# Supplementary Note: Residue Changes at the Interface of a Minibinder and a RidA Family Protein

## The site and the starting binder

A tryptophan near the end of a helix, flanked by a lysine and a leucine, is the most distinctive residue of the site studied here. It belongs to a RidA family protein from a Mesorhizobium species, and the sequence shown may be one domain of that protein. The binder is a minibinder of 67 residues.

Target sequence: MQVEHIQAGEFMSQAIGYGNMVFVAGLTADEPGLDVGAQTRQILAKISALLAEVEADNTKILSAQIWMRDVGFWKQMNDEWTKWLGGAKPPVRATVQAAMVLEGYDVEIMVTAAR

Starting binder sequence: GIPVKLKYFKNPAGQFIIVVTLRDDDDPNSRDKKFYYIEDDEEGDSESPSEKQVRDVISSAIRFFLQ

Backbone model:
Amino acid sequence: MQVEHIQAGEFMSQAIGYGNMVFVAGLTADEPGLDVGAQTRQILAKISALLAEVEADNTKILSAQIWMRDVGFWKQMNDEWTKWLGGAKPPVRATVQAAMVLEGYDVEIMVTAAR
Amino acid sequence: GIPVKLKYFKNPAGQFIIVVTLRDDDDPNSRDKKFYYIEDDEEGDSESPSEKQVRDVISSAIRFFLQ
């Protein structure tokens, strides 16, 4: 069974396919300074696009880890997350406060999925 | 110039996932950069994002690309 690297950069891949498992990197928005809802939408769009490259989608998310710079951002983040799930059964999920590596980013999301 | 490539698809939640790819052809160090957007299907039965949605995401991507 081969490891499939998706959008590999210098030091990390954006996603890995292995069998019927898909591992997506922890992602932030590309545009700094957006509000939390917009950052979350951009992240979820990136996740959706990466999953589509390996014939997966957001109906079979297995797990999610969410880091937020401020716990007060939870509702803005979660409203977008819930809309994105669109009625699919939700994954296991952890959400915690954390400092982001770069200024201007408030949310990071990492998921695994089945395909 | 800055050539623009746009692709989109609907996710199972019925949202448009839009990917805008930009590169500055006049900058030899430029690489393709992708910008990702979710837009709602405002009419509920559209096969593609509206012209306004497309213009708005392209404008946003260009603004951030040139920062």
């Amino acid at each position: 069974m081969q490891v499939e690297h998706i959008q590999a950069g210098e030091f990390m891949s954006q996603a890995i396919g292995y069998g019927n498992m898909v591992f997506v990197a922890g992602l932030t928005a590309d545009e700094p300074g957006l509000d939390v809802g917009a950052q979350t939408r951009q992240i979820l769009a990136k996740i959706s696009a990466l999953l589509a490259e390996v014939e997966a989608d957001n109906t079979k998310i297995l797990s999610a880890q969410i880091w937020m710079r401020d716990v007060g951002f939870w509702k803005q983040m979660n409203d977008e997350w819930t809309k994105w799930l669109g009625g699919a059964k939700p994954p296991v999920r952890a959400t915690v406060q954390a400092a982001m590596v770069l200024e201007g980013y408030d949310v990071e999301i990492m998921v695994t999925a089945a395909r | 110039g800055i050539p623009v490539k746009l692709k989109y698809f609907k996710n199972p939640a019925g949202q448009f996932i839009i990917v805008v790819t930009l590169r500055d052809d006049d900058d030899p160090n430029s690489r393709d950069k992708k910008f990702y957007y979710i837009e709602d299907d405002e009419e509920g039965d559209s096969e593609s994002p509206s012209e306004k949605q497309v213009r708005d995401v392209i404008s946003s991507a260009i603004r951030f690309f040139l920062q």

The tryptophan is Trp84 of the target, with Lys83 before it and Leu85 after it. The rest of the site comprises a long helical face (Arg41, Gln42, Leu44, Ala45, Lys46, Ser48, Ala49 and Ala52), an acidic loop (Asp30 and Glu31) and a second loop (Asp57, Asn58 and Thr59).

In the starting model, binder residues Phe9, Ile17, Tyr36 and Ile38 cover the helical face. Binder Phe35, Tyr37 and Phe64 meet the acidic loop, binder Pro12 rests against Asp57 and Thr59, and binder Asp40 forms a salt bridge with target Lys83.

Structures and outcomes alike are computed: each change in binding reflects how a structure prediction model rates the variant's interface, and nothing here is measured. Whether any of these designs binds in reality is unknown. Each step alters the template, meaning the best design so far, and a change is carried forward only if the variant becomes the new template.

## Strands 2 and 3 on the helical face

In step 1, once tryptophan in place of Tyr36 is in the sequence, affinity is predicted to be lower, and the starting design remains the template. Residue 36 sits on the binder's third strand. Its tyrosine lies against target Ala45, Lys46 and Ala49. The tryptophan keeps Ala45 and Lys46, gives up Ala49 and reaches Asp30 instead. A likely reason is that the larger ring meets the acidic Asp30 without forming a hydrogen bond to it.

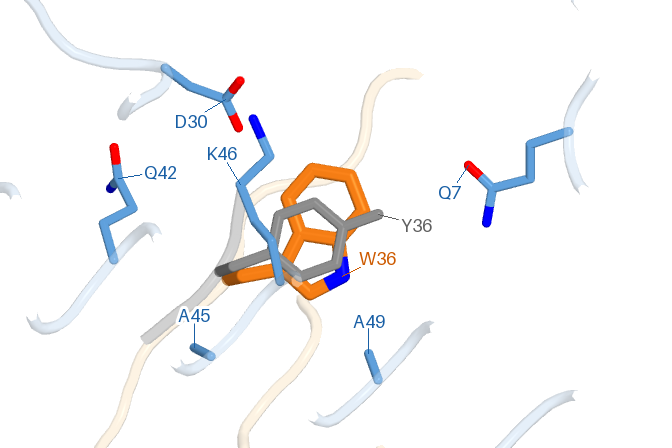
Tryptophan (orange) in place of binder Tyr36 (gray), near target residues Asp30, Ala45, Lys46 and Ala49 (blue). In every panel, a dashed line is a polar contact in that particular model; some don't hold up in repeat predictions, and the text doesn't count them.

Step 2 pairs tyrosine in place of Ile17 with asparagine in place of Tyr36. Judged against the template, the double variant's predicted hold on the target is much looser, so neither change is kept. Ile17, on the second strand, normally rests on target Ala45 and Ser48, beside the area covered by Tyr36. The model places neither new side chain reliably, so there are no new contacts to compare. Asparagine is small and polar, and it may fail to replace the tyrosine ring, but the step cannot divide the loss between the two positions.

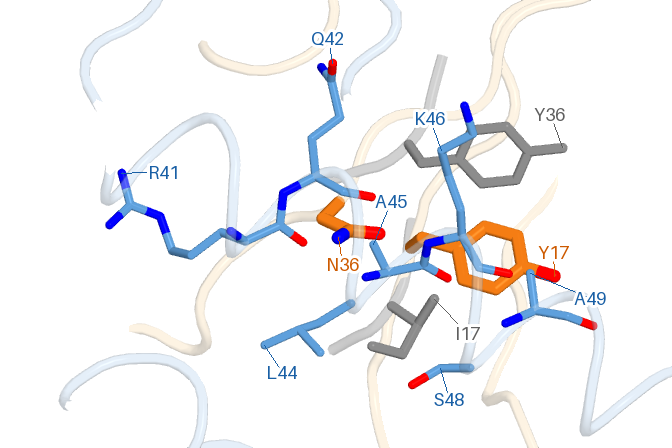
Asparagine in place of Tyr36 and tyrosine in place of Ile17, laid onto the earlier design's pose, near target residues Leu44, Ala45, Lys46, Ser48 and Ala49.

Step 3 combines threonine in place of Ile17 with glutamine in place of Phe64, a residue on the binder's helix. Predicted affinity following this pair turns out much lower, and the template stands. Threonine still touches target Ala45 and Ser48, as isoleucine does. Phe64 lies against target Glu31 and Pro32; the glutamine loses Pro32 but forms a hydrogen bond to Glu31. Both changes trade a greasy side chain for a more polar one, which may weaken the packing, yet the listed contacts alone do not account for so large a drop.

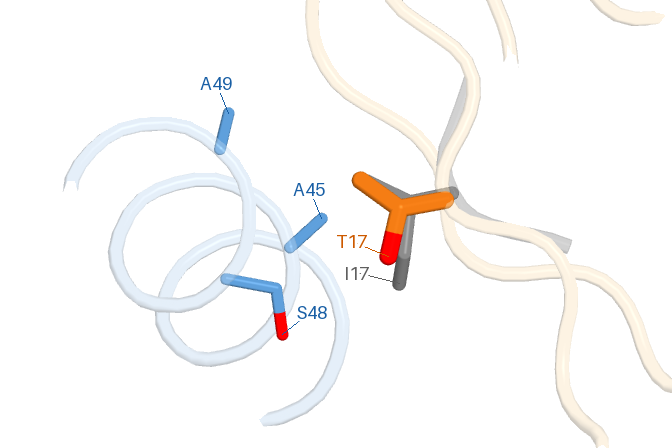
Threonine in place of binder Ile17, near target residues Ala45, Ser48 and Ala49.

## The tryptophan end of the site and strand 1

In step 4, it seems that phenylalanine in place of Gln15, when placed in the template, is unfavorable to predicted binding, and Gln15 stays. This residue is on the second strand, where glutamine makes only slight contact with target Lys83 and Trp84. The phenylalanine lies firmly against Lys83, but the salt bridge between binder Asp40 and that same lysine disappears. The added packing probably does not repay the lost pairing of opposite charges.

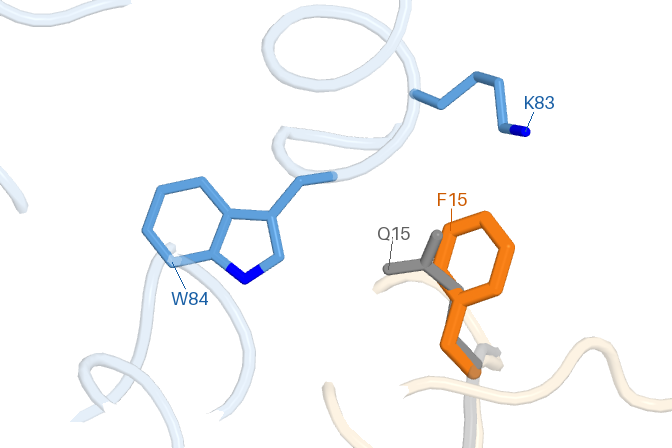
Phenylalanine in place of binder Gln15, near target residues Lys83 and Trp84.

Step 5 moves to the first strand. The predicted affinity of the variant with leucine in place of Phe9, set against the template, comes out about even, so the change is not adopted. Phe9 covers target Ser48, Ala49 and Ala52, whereas leucine has only a faint contact with Ala52. The smaller side chain gives up most of the visible packing at almost no predicted cost. The contacts do not explain why, though they suggest that the full aromatic ring is not essential here.

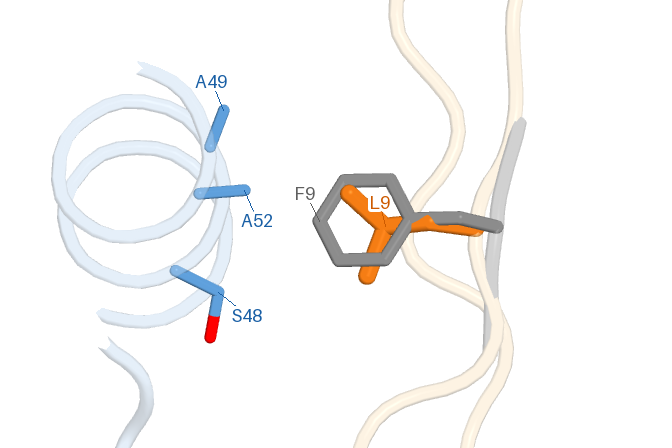
Leucine in place of binder Phe9, near target residues Ser48, Ala49 and Ala52.

In step 6, if phenylalanine in place of Asn11 is engineered into this binder, the target is expected to find it a much looser partner. The template is again unchanged. Asn11, also on the first strand, grazes target Ser48, Asn58 and Trp84. The phenylalanine packs against Ser48, Asp57 and Asn58, while the neighboring Phe9 loses its contact with Ser48. More contact does not mean better predicted binding here, perhaps because a large greasy ring suits these polar neighbors poorly.

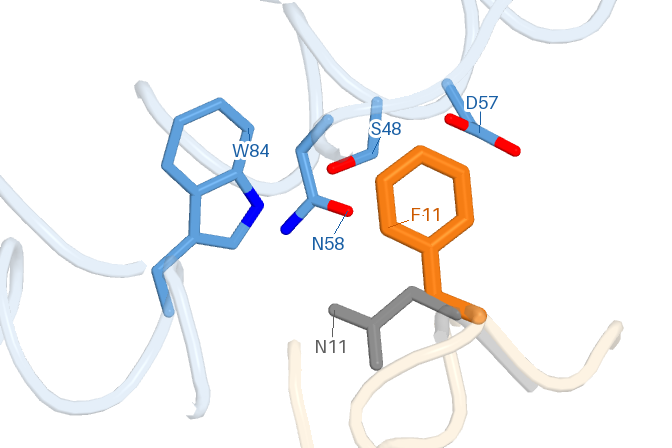
Phenylalanine in place of binder Asn11, near target residues Ser48, Asp57, Asn58 and Trp84.

## Strand 3 beside the acidic loop

In step 7, once histidine in place of Tyr36 is in the sequence, affinity is predicted to be higher, and this variant becomes the new template. Tyr36 touches target Ala45, Lys46 and Ala49. The histidine stays against Ala45 and Lys46, exchanges Ala49 for Asp30, and forms a hydrogen bond to Asp30 through its side chain and another through its backbone. The tryptophan of step 1 touches the same three target residues without either hydrogen bond. The likely advantage of histidine is that it is both aromatic and able to pair with an acidic residue.

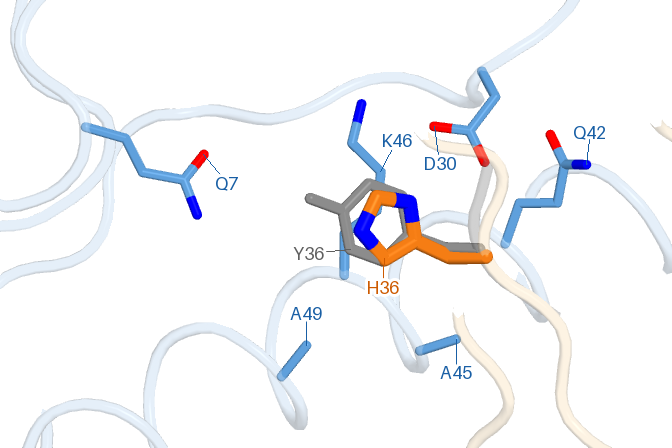
Histidine in place of binder Tyr36, near target residues Asp30, Ala45, Lys46 and Ala49.

Step 8 puts leucine in place of the new His36 and arginine in place of Phe64. Judged against the template, this variant's predicted hold on the target is much looser, and His36 and Phe64 both remain. Leucine lies on target Ala45, Lys46 and Ala49, but both hydrogen bonds to Asp30 are gone. Arginine, for its part, forms salt bridges with Asp30 and Glu31. Elsewhere, Phe9 loses Ser48 and Ala49, Ile17 loses Ala45, and Gln15 gains packing on Lys83. The new salt bridges evidently do not offset the combined losses in the model, though the share owed to each change is unknown.

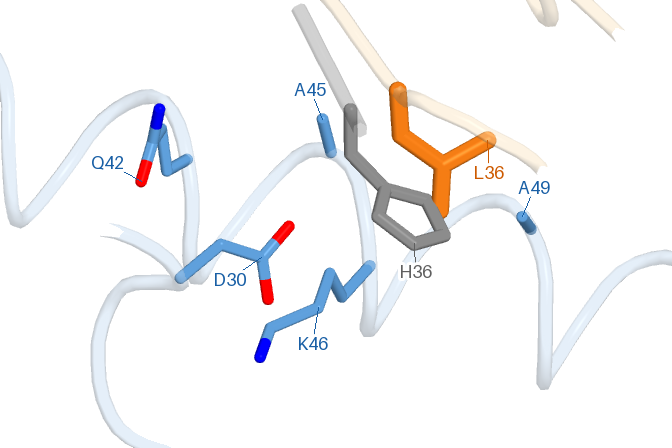
Leucine in place of binder His36, near target residues Asp30, Ala45, Lys46 and Ala49.

Step 9 joins valine in place of Ile38 to tryptophan in place of Phe64. Predicted affinity following the pair turns out much lower, and the template is kept. Ile38, on the third strand, packs against target Arg41, Leu44 and Ala45; the shorter valine retains only Arg41. At position 64, the tryptophan adds a hydrogen bond to Glu31 and touches Pro32 rather than Leu34. The lost greasy contact at position 38 is a plausible cause, but the helix change comes with it and could contribute.

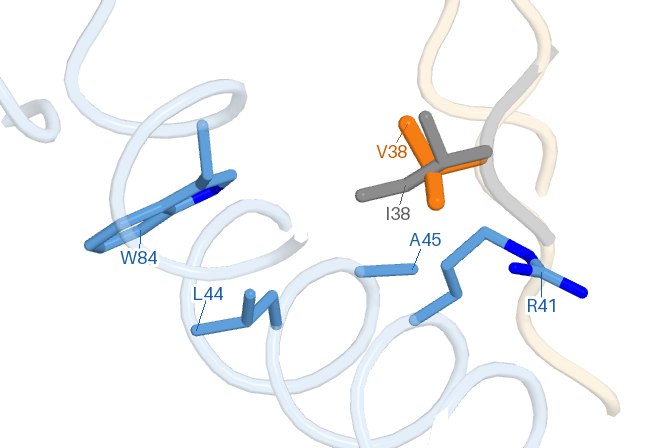
Valine in place of binder Ile38, near target residues Arg41, Leu44 and Ala45.

In step 10, it seems that glutamine in place of His36, when placed in the template, is strongly unfavorable to predicted binding. His36 therefore stays. The histidine has its two hydrogen bonds to target Asp30 and its packing on Ala45 and Lys46, while the glutamine has no reliably modelled position. Because this change is made alone, the loss belongs to position 36. Glutamine is polar but has no ring, which suggests that polarity by itself is not enough.

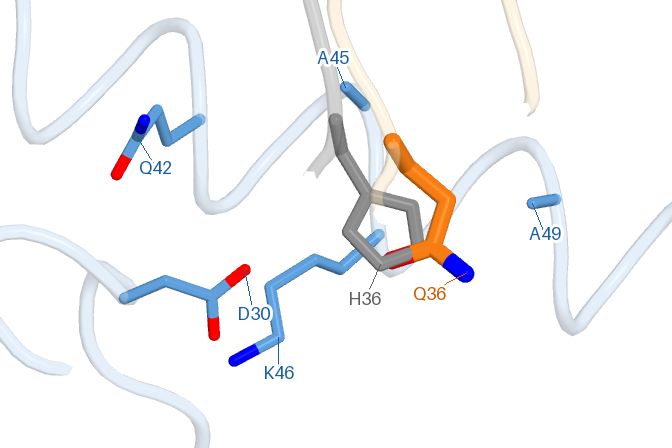
Glutamine in place of binder His36, near target residues Asp30, Ala45, Lys46 and Ala49.

## Strand 1 again, with Lys34

Step 11 introduces histidine in place of Asn11 and asparagine in place of Lys34. The predicted affinity of the variant, set against the template, comes out behind, and neither change is retained. The histidine packs on target Trp84, where Asn11 makes only light contact with Ser48, Asn58 and Trp84. Lys34, on the third strand, comes near target Gln7 and Asp30; asparagine is near Asp30 alone. Losing a positive charge beside Asp30 may contribute, but the two positions cannot be separated.

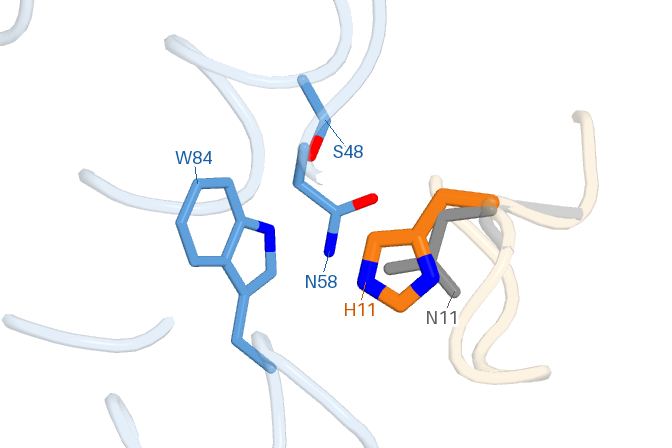
Histidine in place of binder Asn11, near target residues Ser48, Asn58 and Trp84.

In step 12, if tryptophan in place of Phe9 and methionine in place of Lys34 are engineered into this binder, the target is expected to find it a nearly unchanged partner. The template stays as it is. Tryptophan covers target Ser48, Ala49 and Ala52 just as phenylalanine does, and methionine has the same faint contacts with Gln7 and Asp30 as lysine. Binder Gln15 also gains packing on Lys83. The similar contacts fit the even result, although two opposing effects could be hidden in it.

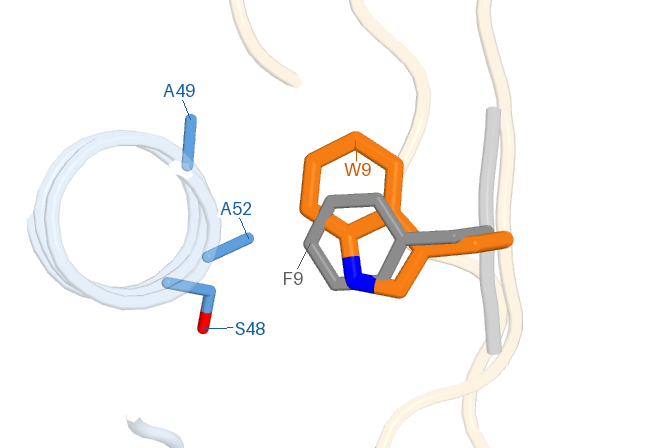
Tryptophan in place of binder Phe9, near target residues Ser48, Ala49 and Ala52.

## The first loop and the binder helix

Step 13 sets proline in place of Ala13 and leucine in place of Phe64. Once both are in the sequence, affinity is predicted to be lower, and the template is unchanged. Ala13 lies in the loop after the first strand, with slight contacts to target Lys83, Trp84, Leu85 and Gly86. The proline packs on Gly86. Leucine at position 64 loses the packing on Glu31 and Leu34. Binder Gln15 and Lys33 gain hydrogen bonds to the backbone of target Lys83 and Asp30, and Lys33 also packs on Glu31, while Ile38 loses Arg41. With gains and losses mixed, the contacts do not settle the cause.

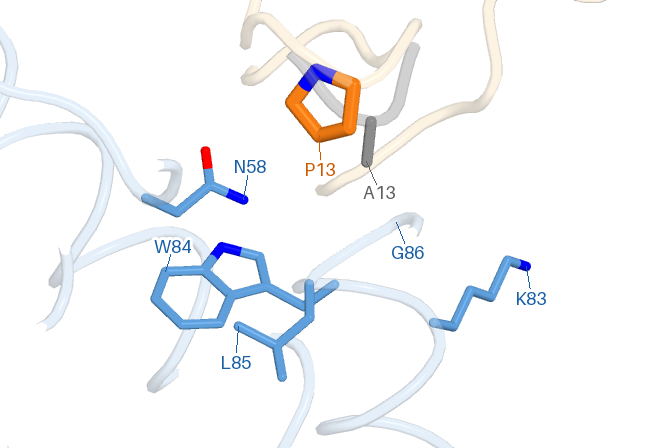
Proline in place of binder Ala13, near target residues Lys83, Trp84, Leu85 and Gly86.

Step 14 brings in lysine in place of Gln15 and serine in place of Lys34. Judged against the template, the variant's predicted hold on the target is much looser, so both original residues remain. Gln15 lies lightly against target Lys83 and Trp84, and Lys34 near Gln7 and Asp30. Neither replacement has a dependable modelled position. A second lysine facing target Lys83 would probably meet charge repulsion, but the serine change may share in the loss.

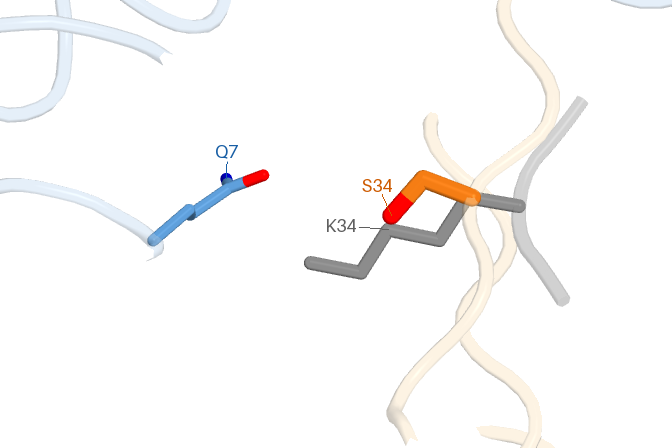
Serine in place of binder Lys34, near target residue Gln7.

Step 15 couples serine in place of Ala13 with alanine in place of Phe64. Predicted affinity following this pair turns out higher, and the variant becomes the template. The serine forms hydrogen bonds to target Asn58 and to the backbone of Trp84, Leu85 and Gly86, where alanine makes only slight contacts. At position 64, alanine still touches Glu31 but gives up Leu34. Nearby, binder Phe35 shifts its packing from Glu31 to Asp30. The serine's new hydrogen bonds are the clearest candidate for the gain, though no variant tests either change alone.

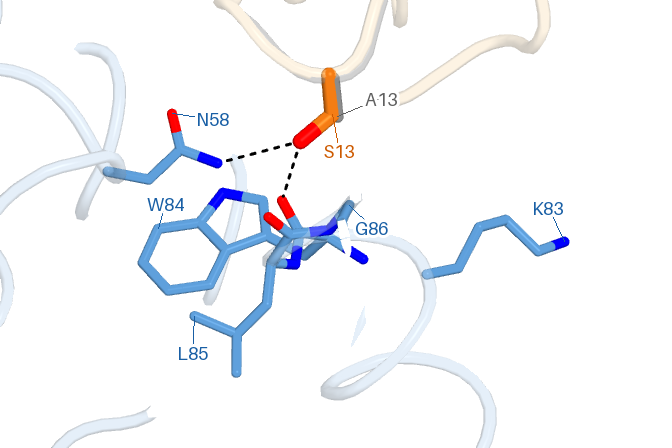
Serine in place of binder Ala13, near target residues Asn58, Trp84, Leu85 and Gly86.

## Strand 3 and strand 2 revisited

In step 16, it seems that arginine in place of Lys33 together with valine in place of Tyr37, when placed in the template, is unfavorable to predicted binding. Neither is carried forward. Both residues are on the third strand. Lys33 has a faint contact with target Asp30, and arginine adds an equally faint one with Glu31. Tyr37 lies near Glu31, Gln42 and Ala45, and valine reaches only Ala45. Phe35 also loses Asp30, and Ala64 loses Glu31. Valine is smaller and cannot hydrogen bond through its side chain, which may loosen the hold on the acidic loop.

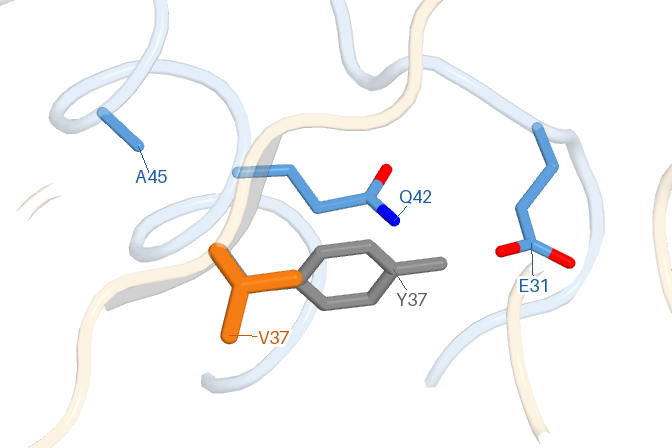
Valine in place of binder Tyr37, near target residues Glu31, Gln42 and Ala45.

In step 17, phenylalanine in place of Gln15 is tried in the current template. The variant's predicted affinity comes out behind, and Gln15 is kept. The ring packs on target Lys83 and Trp84, and binder Lys33 gains a hydrogen bond to the backbone of Asp30. Even so, the salt bridge between binder Asp40 and target Lys83 is lost, as in step 4. The same change thus gives the same direction in two templates, which supports the inference that the salt bridge is worth more than the added ring.

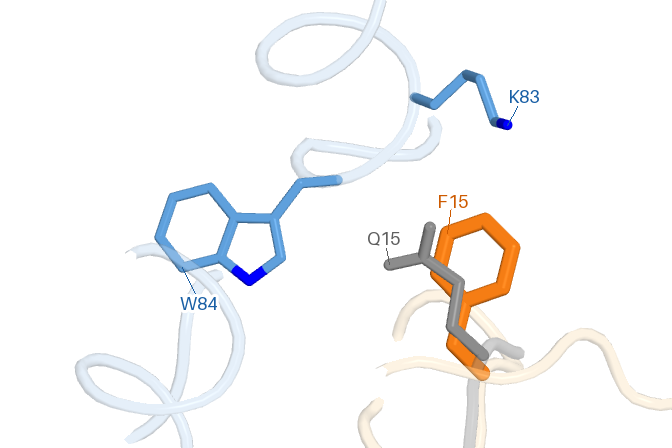
Phenylalanine in place of binder Gln15, near target residues Lys83 and Trp84.

## What this target wants from a binder

The best design overall is the one from step 15, with His36, Ser13 and Ala64. Its predicted affinity is far higher than that of the starting binder.

Final binder sequence: GIPVKLKYFKNPSGQFIIVVTLRDDDDPNSRDKKFHYIEDDEEGDSESPSEKQVRDVISSAIRAFLQ

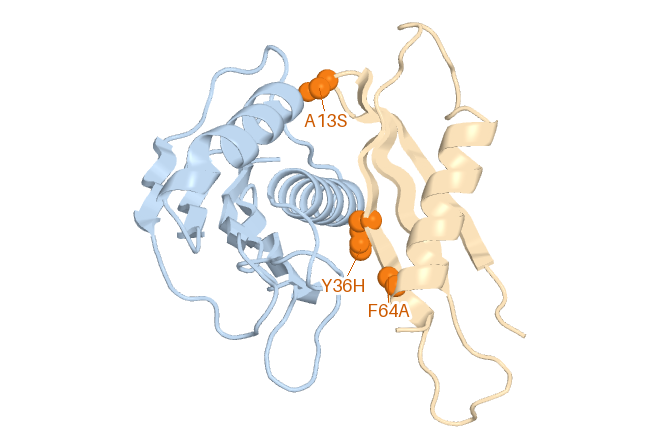
The whole final complex, with the target in pale blue, the binder in pale orange and the side chains that differ from the start as orange spheres.

The predictions favor a binder that covers the helical face with greasy side chains and answers the polar edges with well-matched hydrogen bonds and charges. Position 36 carries the clearest lesson. Histidine, which is aromatic and hydrogen bonds to target Asp30, is predicted to be better than tyrosine; tryptophan is worse than tyrosine, and glutamine is much worse than histidine. Asparagine and leucine also appear in much weaker variants, but each arrives with another change.

Around target Lys83 and Trp84, the predictions favor keeping Asp40 free to pair with the lysine and leaving the modest Gln15 in place. A bulky ring at position 15 is best avoided, and a lysine there looks risky. In the neighboring loop, a small hydrogen-bonding residue such as Ser13 appears well suited, while proline appears in a weaker variant. Both readings are tentative because position 64 changes at the same time. Alanine at position 64 is compatible with the best design, but its own effect is unknown.

On the helical face, Ile17 and Ile38 are sensible to keep, since every variant that alters them is predicted to be much weaker, always with a second change present. Position 9 is tolerant: leucine is nearly neutral, and so is tryptophan alongside a change at Lys34. Position 11 favors its small polar asparagine over phenylalanine, and probably over histidine. The general caution is that extra contact is not a gain in itself if it costs a salt bridge or sets a greasy ring among polar neighbors.